# Varying a minibinder against a thioredoxin-like protein

The target is a thioredoxin-like fold domain-containing protein from Pseudomonadota.

Target sequence: MRYRARYAALLCLALSGAEPALSGQLHLATDLNQTGALSETRGIPIVLFFSTADCEYCEAVRTEFLNHITTDTDKTERALLREIRLDSVDQLVGFDRQQTTHAGFADRRGIELVPTIQFTDGRGTELEDQIVGLGTLGFYGAYLDRGIDRALDKLRNQIKD

Starting minibinder: GEELVYVTQKATKFYFVFQSLENLDRFEVIVFDYVTGEVVEFYINTPARFERYKALVDALPLN

The predicted pose of the binder on its target:
Amino acid sequence: MRYRARYAALLCLALSGAEPALSGQLHLATDLNQTGALSETRGIPIVLFFSTADCEYCEAVRTEFLNHITTDTDKTERALLREIRLDSVDQLVGFDRQQTTHAGFADRRGIELVPTIQFTDGRGTELEDQIVGLGTLGFYGAYLDRGIDRALDKLRNQIKD
Amino acid sequence: GEELVYVTQKATKFYFVFQSLENLDRFEVIVFDYVTGEVVEFYINTPARFERYKALVDALPLN
Repeated sequence: MRYRARYAALLCLALSGAEPALSGQLHLATDLNQTGALSETRGIPIVLFFSTADCEYCEAVRTEFLNHITTDTDKTERALLREIRLDSVDQLVGFDRQQTTHAGFADRRGIELVPTIQFTDGRGTELEDQIVGLGTLGFYGAYLDRGIDRALDKLRNQIKD
Repeated sequence: GEELVYVTQKATKFYFVFQSLENLDRFEVIVFDYVTGEVVEFYINTPARFERYKALVDALPLN
């Protein structure tokens, strides 16, 4: 009991070090209206990653390129990463608060191919060209970085109007 | 296994589509650009999505 009373000061440290809400980590999307608001507050783009369960190319993108972004502290401030599963009927709140599913959301965006990356603002408007599929020449990481950088520039300079 | 269900050439690219025999809703697409040497690979997870993709590729210019 005295040990825990002494670590009441650690509660103050925990309160002062409030964890940022998992920004920069790849998460299965649940509420894109909320993600959109966070994007607008932080001034960073959303990276939508479209996948299916039975997709080794999707797994390669996730593990080789997207997980590296989520583990780099300075790079996690550059984008919000959300996964959409084309083969899932799990519920999803869209950018404009529409109730939908992952499959329904992907269909409305015209996404038919996995893996696909979209770069959006907080309203879901595309900021840069999509990345479709996985190329064999090793340029994927450069395309991803360029897409995020250009999307960031557009948001910060408000060029998109 | 897989079965080749569509193949075409448009400009510098060859398009190959294989349908999974274990899952008839699963299509693997391989696009090969013979000028750059790049291969791009992806999946399509329903026949309806494949038919829309095929229509897009069929509409591409030959040169």

All structures and outcomes here are computed rather than measured, with each effect drawn from a comparison of predicted interfaces.

## The pairing strand and the helix

Step 1. The binder's Glu41, on strand 4, pairs its backbone with the target's Leu134, while its side chain rests on the target's Tyr57 and hydrogen bonds to it. What happens on changing Glu41 to Arg?

Prediction: The variant ranks far higher and becomes the working design. Arginine keeps the packing and backbone pairing but gives up the hydrogen bond to Tyr57. The binder's Val39 also loses its hydrogen bonds to target Thr136, so the contacts do not explain the gain. One possibility is that an acid is unwelcome near the target's acidic Asp54 and Glu56.

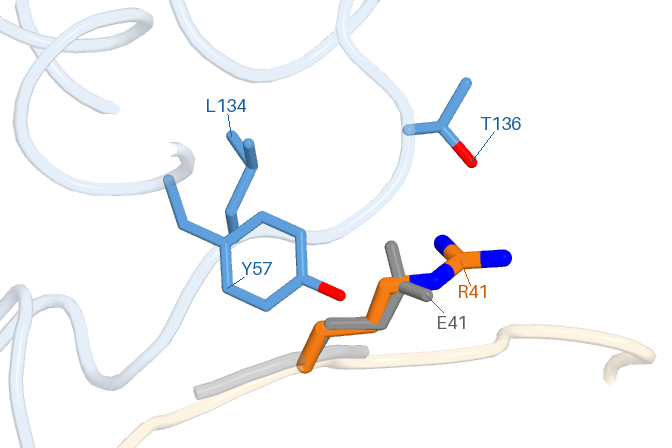
Glu41 to Arg, with the old side chain in gray, the new one in orange, and target Tyr57, Leu134 and Thr136 in blue. Throughout, dashed lines are the polar contacts of just the one model drawn; the discussion ignores those that don't recur across predictions.

Step 2. Next door, the binder's Val40 lies against the target's Gly133. How does the polar replacement Val40 to Gln fare?

Prediction: The ranking holds about level, and Val40 stays. Glutamine hydrogen bonds to the backbone of target Val132, which may simply offset the lost packing.

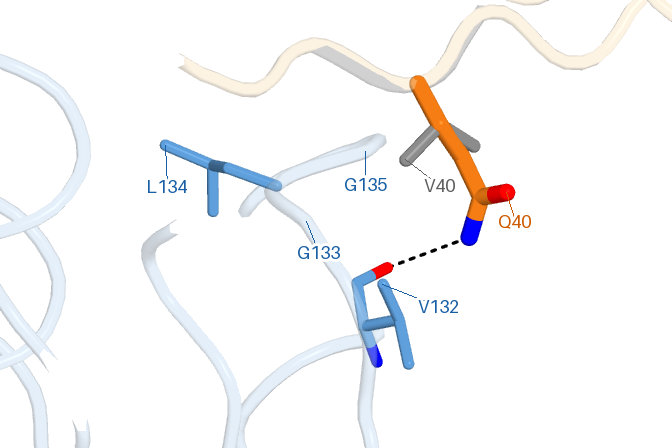
Val40 to Gln, beside the target stretch from Val132 to Gly135.

Step 3. From the binder's helix, Arg49 forms a salt bridge with target Asp107, hydrogen bonds to the target backbone at Leu86 and Ala103, and leans on Leu86 and Glu112. What does reversing its charge, Arg49 to Glu, do?

Prediction: The design is far less likely to bind, by the model, and no reliable placement on the target emerges. Glutamate cannot donate arginine's hydrogen bonds, and the target's Asp107 and Glu112 probably repel it.

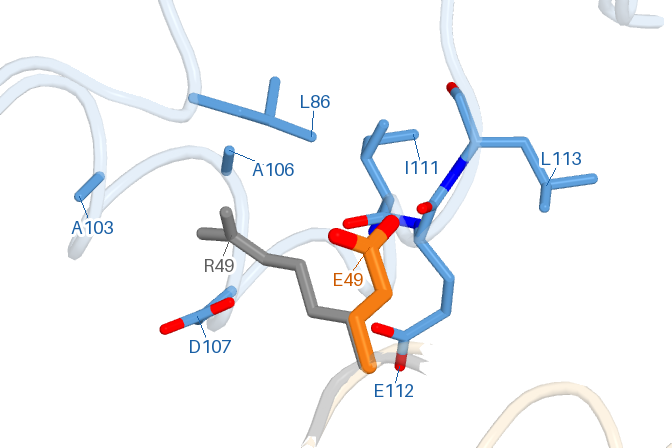
Arg49 to Glu, laid onto the earlier design's pose, with target Leu86, Ala103, Asp107 and Glu112.

Step 4. What if that same binder residue, with its salt bridge and backbone hydrogen bonds, turns hydrophobic through Arg49 to Ile?

Prediction: Modelled affinity falls steeply. Isoleucine touches only the target's Glu112, and the binder's Arg52 loses its own salt bridge to target Asp107. Avoiding a negative charge is apparently not enough at a site that seems to need reach and hydrogen bond donors.

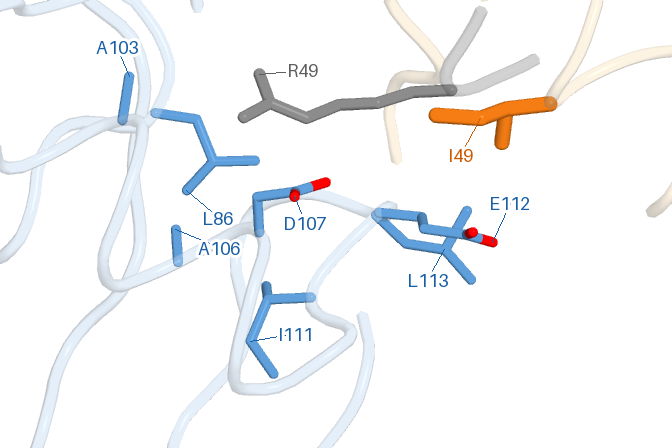
Arg49 to Ile, among target Leu86, Ala103, Asp107 and Glu112.

Step 5. Back on strand 4, the binder's Arg41 rests on target Tyr57 and pairs with the backbone of target Leu134. Does trimming it, Arg41 to Ala, matter?

Prediction: There is little change in rank, and Arg41 is retained. Alanine keeps those contacts, and the hydrogen bonds between binder Val39 and target Thr136 return. Since a methyl group serves about as well as arginine, the gain in step 1 probably came from removing glutamate.

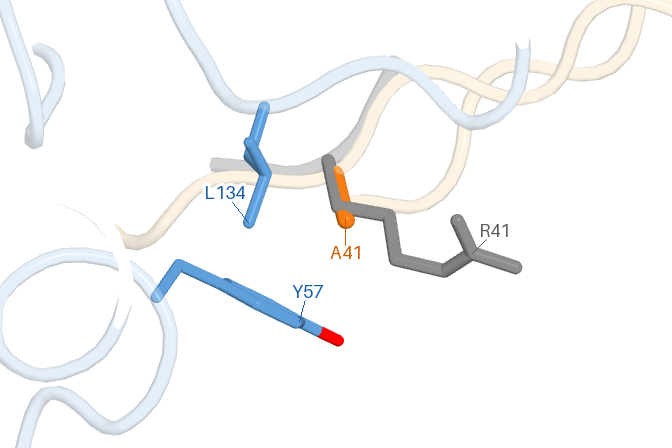
Arg41 to Ala, with target Tyr57 and Leu134.

## Around the target's loops and Tyr57

Step 6. The binder's Asn45 sits in the loop between strand 4 and the helix, touching the target's Thr52. What follows from Asn45 to Trp?

Prediction: A large predicted loss follows, and the model cannot place the binder with confidence. With no dependable contacts to inspect, a reasonable guess is that the indole ring is too big for this turn.

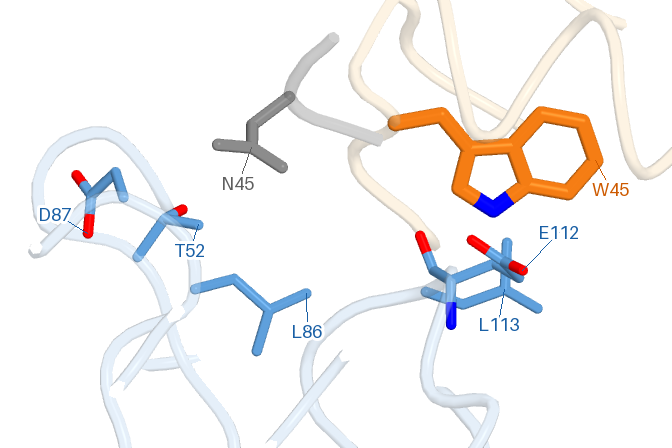
Asn45 to Trp, overlaid on the earlier design's pose, with target Thr52, Leu86 and Asp87.

Step 7. Midway along strand 4, the binder's Phe42 contacts the target's Leu113 and Gly133. How does a larger ring, Phe42 to Trp, compare?

Prediction: It ranks far below the working design. Tryptophan keeps those contacts, reaches target Val132 and even hydrogen bonds to its backbone, so the contacts alone would mislead. The extra bulk may strain the fit between the paired backbones.

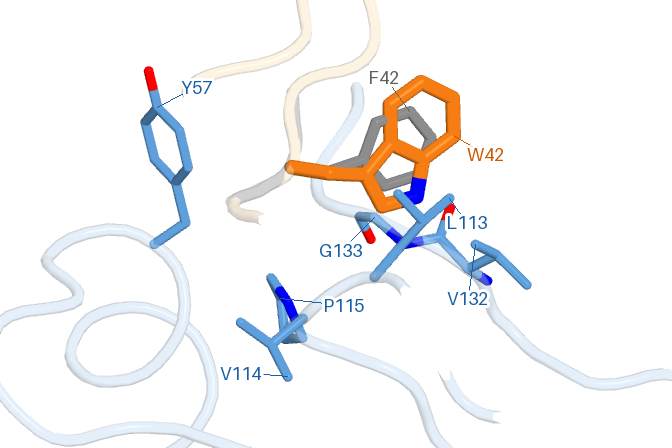
Phe42 to Trp, with target Leu113, Val132 and Gly133.

Step 8. On strand 3, the binder's Glu28 lies against target Tyr57 and hydrogen bonds to it, though it sits near the like charge of target Glu56. What is the effect of Glu28 to Val?

Prediction: Computed affinity falls. Valine hardly reaches Tyr57, and target Glu56 loses its salt bridge with binder Arg26 and its hydrogen bond with binder Tyr43. These polar links seem to be worth more than any relief from repulsion.

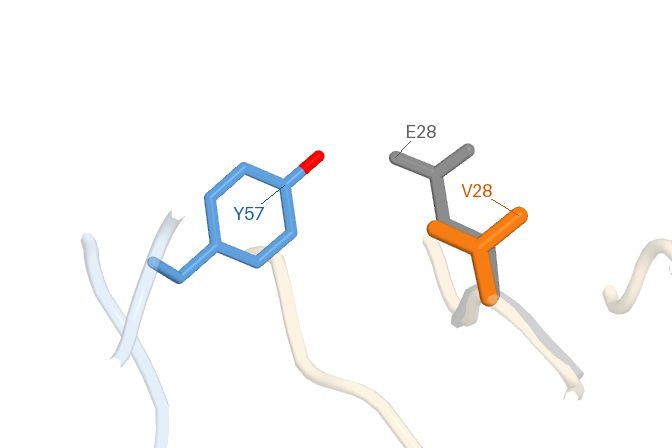
Glu28 to Val, next to target Tyr57.

Step 9. The binder's Arg49 ties target Asp107 to the target backbone at Leu86 and Ala103. What happens with a large aromatic hydrogen bond donor there, Arg49 to Trp?

Prediction: The model finds binding much less likely, so Arg49 remains. Tryptophan settles against target Gly110 and Glu112 and hydrogen bonds to the latter, but the original polar network is gone. Size evidently cannot substitute for a charged guanidinium group that donates in several directions.

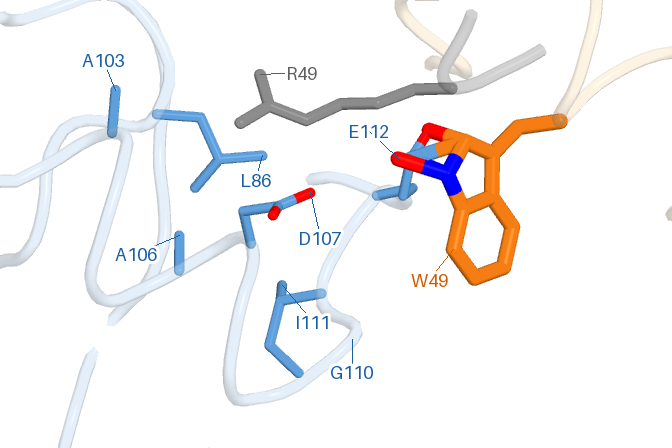
Arg49 to Trp, with target Leu86, Asp107, Gly110 and Glu112.

Step 10. The binder's Asn45 meets the target at Thr52. How does shrinking it, Asn45 to Ala, turn out?

Prediction: The design drops far down the ranking. Alanine only grazes target Thr52 and Glu112, while binder Arg49 loses its hydrogen bonds to the target backbone and binder Arg52 its bridge to target Asp107. With both larger and smaller residues disfavored, asparagine may have the size and polarity to seat the neighboring helix.

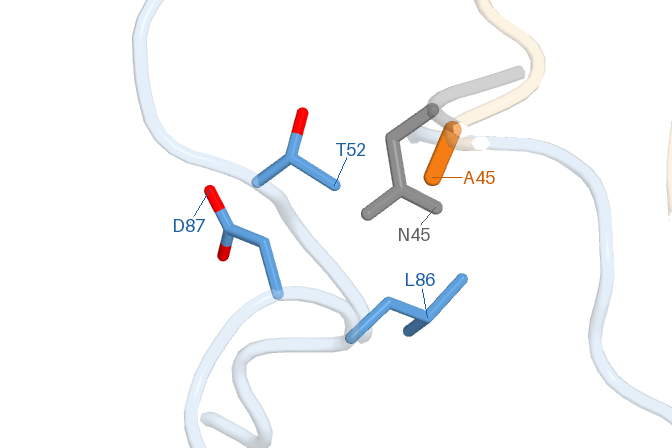
Asn45 to Ala, with target Thr52, Leu86 and Asp87.

## The target's acidic patches

Step 11. Farther along the helix, the binder's Leu56 makes no consistent contact with the target. What does Leu56 to Lys bring?

Prediction: Expected affinity rises, and Lys56 joins the working design. Lysine lies along target Glu112, forms a salt bridge with it and hydrogen bonds to the backbone of target Gly110. A long, positive side chain appears to extend the interface at its acidic rim.

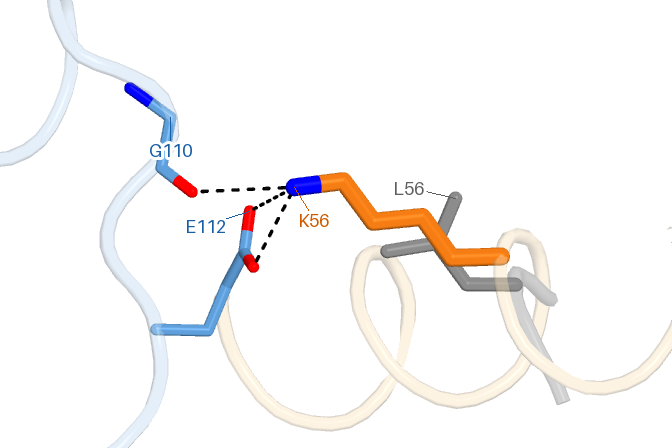
Leu56 to Lys, with target Gly110 and Glu112.

Step 12. The binder's Tyr43, on strand 4, covers the target's Cys55, Glu56 and Tyr57, hydrogen bonds to Glu56 and pairs with the backbone of target Val114. Where does Tyr43 to Ile land?

Prediction: It ranks higher and is carried forward. Isoleucine gives up Glu56 but keeps the backbone pairing and the contacts with Cys55 and Tyr57, and now also presses against Val114. A compact, beta-branched side chain probably suits both the strand and this hydrophobic spot.

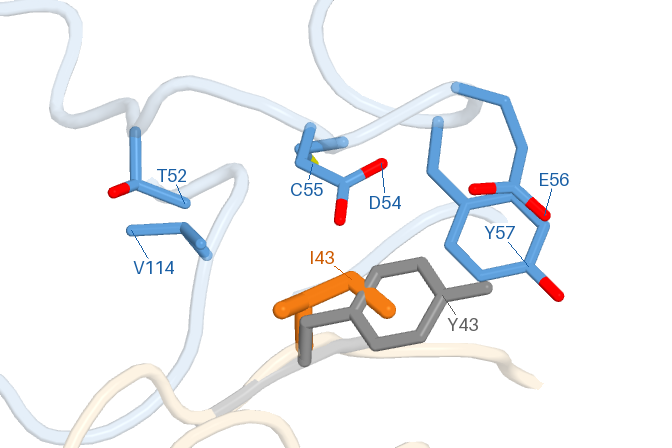
Tyr43 to Ile, with target Cys55, Glu56, Tyr57 and Val114.

Step 13. On strand 3, the binder's Arg26 rests on target Asp54, forming a salt bridge and a hydrogen bond to its backbone. Does Arg26 to Lys make a difference?

Prediction: Modelled affinity is essentially unchanged, and Arg26 stays. Lysine loses the backbone hydrogen bond but bridges to both Asp54 and Glu56 of the target. Either positive residue seems able to serve this patch.

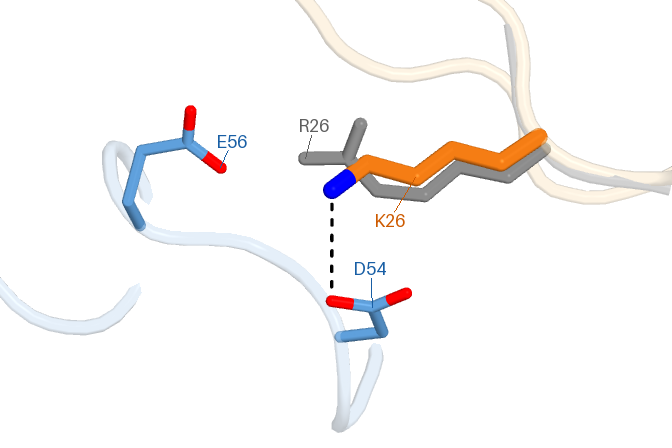
Arg26 to Lys, with target Asp54 and Glu56.

Step 14. The binder's Arg52, in the helix, makes salt bridges with target Asp107 and Glu112 and lies against the latter. What if its charge is removed by Arg52 to Leu?

Prediction: The two designs rank about equally, so Arg52 is kept. Leucine still touches Glu112, without the salt bridges. Those may add little while the binder's Arg49 and Lys56 engage the same acids.

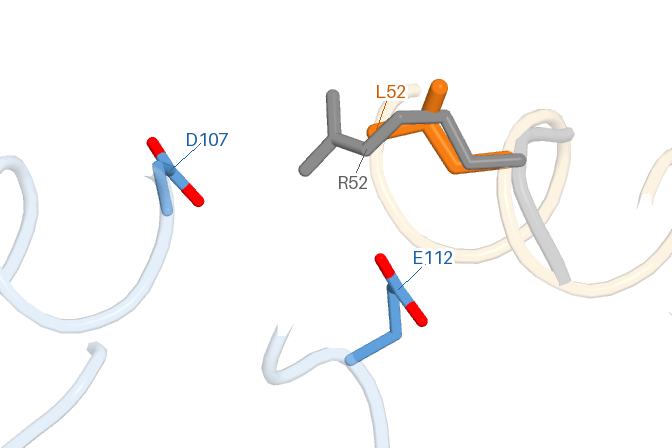
Arg52 to Leu, with target Asp107 and Glu112.

Step 15. The binder's Glu28 both touches target Tyr57 and hydrogen bonds to it. How does a nonpolar side chain of similar length, Glu28 to Met, perform?

Prediction: This is a predicted loss. Methionine preserves the packing on Tyr57 but not the hydrogen bond. Taken with the valine variant, this suggests that glutamate's polar tip matters more than its length.

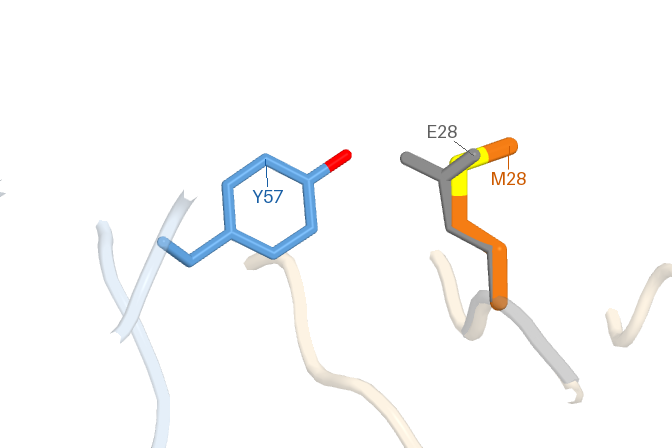
Glu28 to Met, beside target Tyr57.

## Along strand 4

Step 16. The binder's Ile44 sits against the target's Leu113. What comes of Ile44 to Arg?

Prediction: Binding becomes far less likely, by the model, which settles on no trustworthy arrangement of the pair. A long, charged side chain presumably disrupts a hydrophobic contact, even with acidic target residues close by.

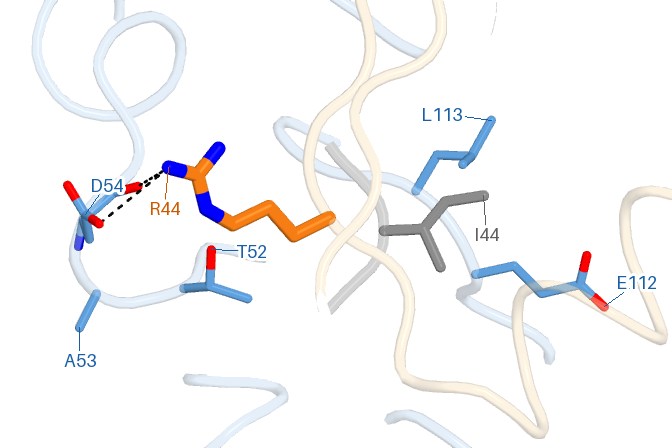
Ile44 to Arg, placed on the earlier design's pose, with target Asp54, Glu112 and Leu113.

Step 17. The binder's Arg41 still lies on target Tyr57 and pairs with target Leu134. What about a short, neutral amide, Arg41 to Asn?

Prediction: The result is close to a tie, and the working design keeps Arg41. Asparagine makes the same contacts, while binder Asn45 gains a hydrogen bond to target Thr52. Arginine, alanine and asparagine all do similarly, supporting the idea that avoiding the acid is what counts here.

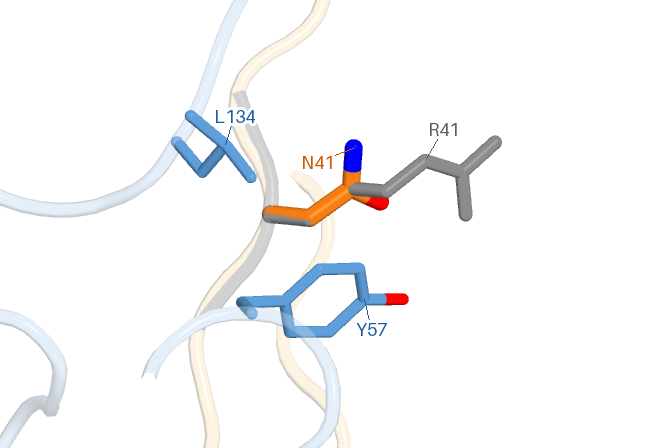
Arg41 to Asn, with target Tyr57 and Leu134.

Step 18. In the working design, the binder's Val40 touches target Gly133 and Leu134. How does Val40 to Tyr affect things?

Prediction: Computed affinity holds roughly steady, and Val40 remains. Tyrosine shifts its contact to target Gly135. As with glutamine, the position seems open enough to trade one modest contact for another.

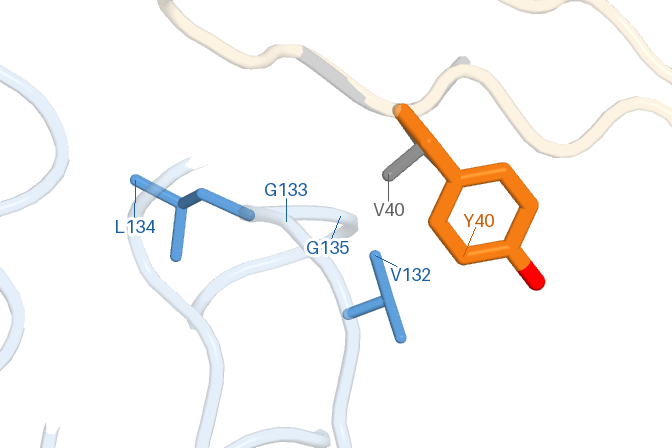
Val40 to Tyr, along the target stretch from Val132 to Gly135.

Step 19. The ring of the binder's Phe42 now meets target Leu113, Val132 and Gly133. What happens when the side chain is removed altogether, Phe42 to Gly?

Prediction: The replacement brings a predicted gain and enters the working design. Glycine only brushes the target's Tyr57, Leu113, Val114 and Pro115, but binder Val29 now reaches Leu113 and binder Asn45 hydrogen bonds to target Thr52. Given the large loss with tryptophan, bulk here may keep the surrounding surfaces from settling together. Glycine often destabilizes strands, so this is probably specific to the site.

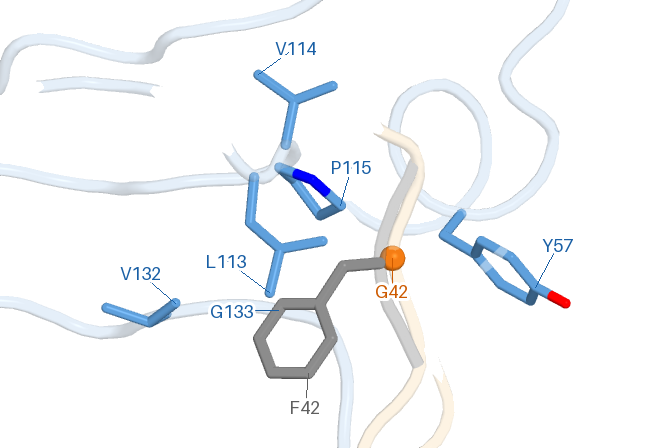
Phe42 to Gly, with target Tyr57, Leu113, Val114, Pro115, Val132 and Gly133.

## The whole interface

The best design of the series combines Glu41 to Arg, Phe42 to Gly, Tyr43 to Ile and Leu56 to Lys. It ranks far above the start, and its interface is predicted with confidence.

Final sequence: GEELVYVTQKATKFYFVFQSLENLDRFEVIVFDYVTGEVVRGIINTPARFERYKAKVDALPLN

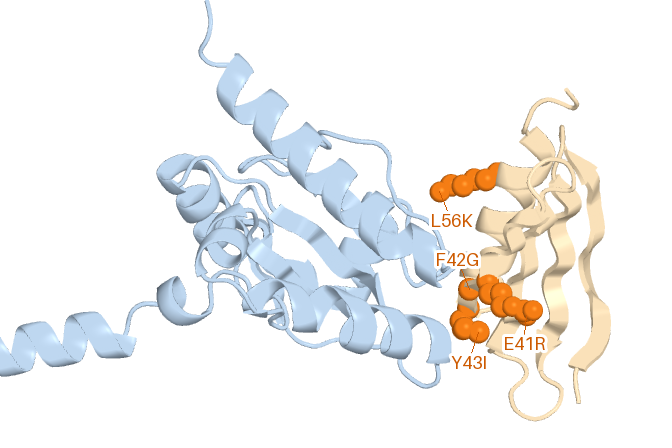
The final complex, with the target in pale blue, the binder in pale orange and the side chains that differ from the start as orange spheres.

The predictions favor a binder whose strand 4 pairs backbone to backbone with the target, position 41 with Leu134 and position 43 with Val114. Along that strand they prefer a non-acidic residue at 41, glycine over an aromatic ring at 42, and a compact hydrophobic side chain such as isoleucine at 43. The target's Leu113 is covered by the binder's Val29, Ile44 and Tyr53, and arginine at 44 is strongly disfavored.

Around this center, the predictions favor positive charge facing the target's acids. The binder's Arg49 looks like the anchor, engaging target Asp107 and nearby backbone, while Lys56 adds a hold on target Glu112. Binder position 26 takes arginine or lysine, and positions 40 and 52 tolerate the replacements tried. Elsewhere, specific polar side chains are preferred: asparagine at 45 against target Thr52, and glutamate at 28 against target Tyr57.

By the model, the things to avoid are replacing the binder's Arg49 or Asn45, putting an acid at 41, adding bulk at 42, placing a long positive side chain at 44 and making 28 nonpolar.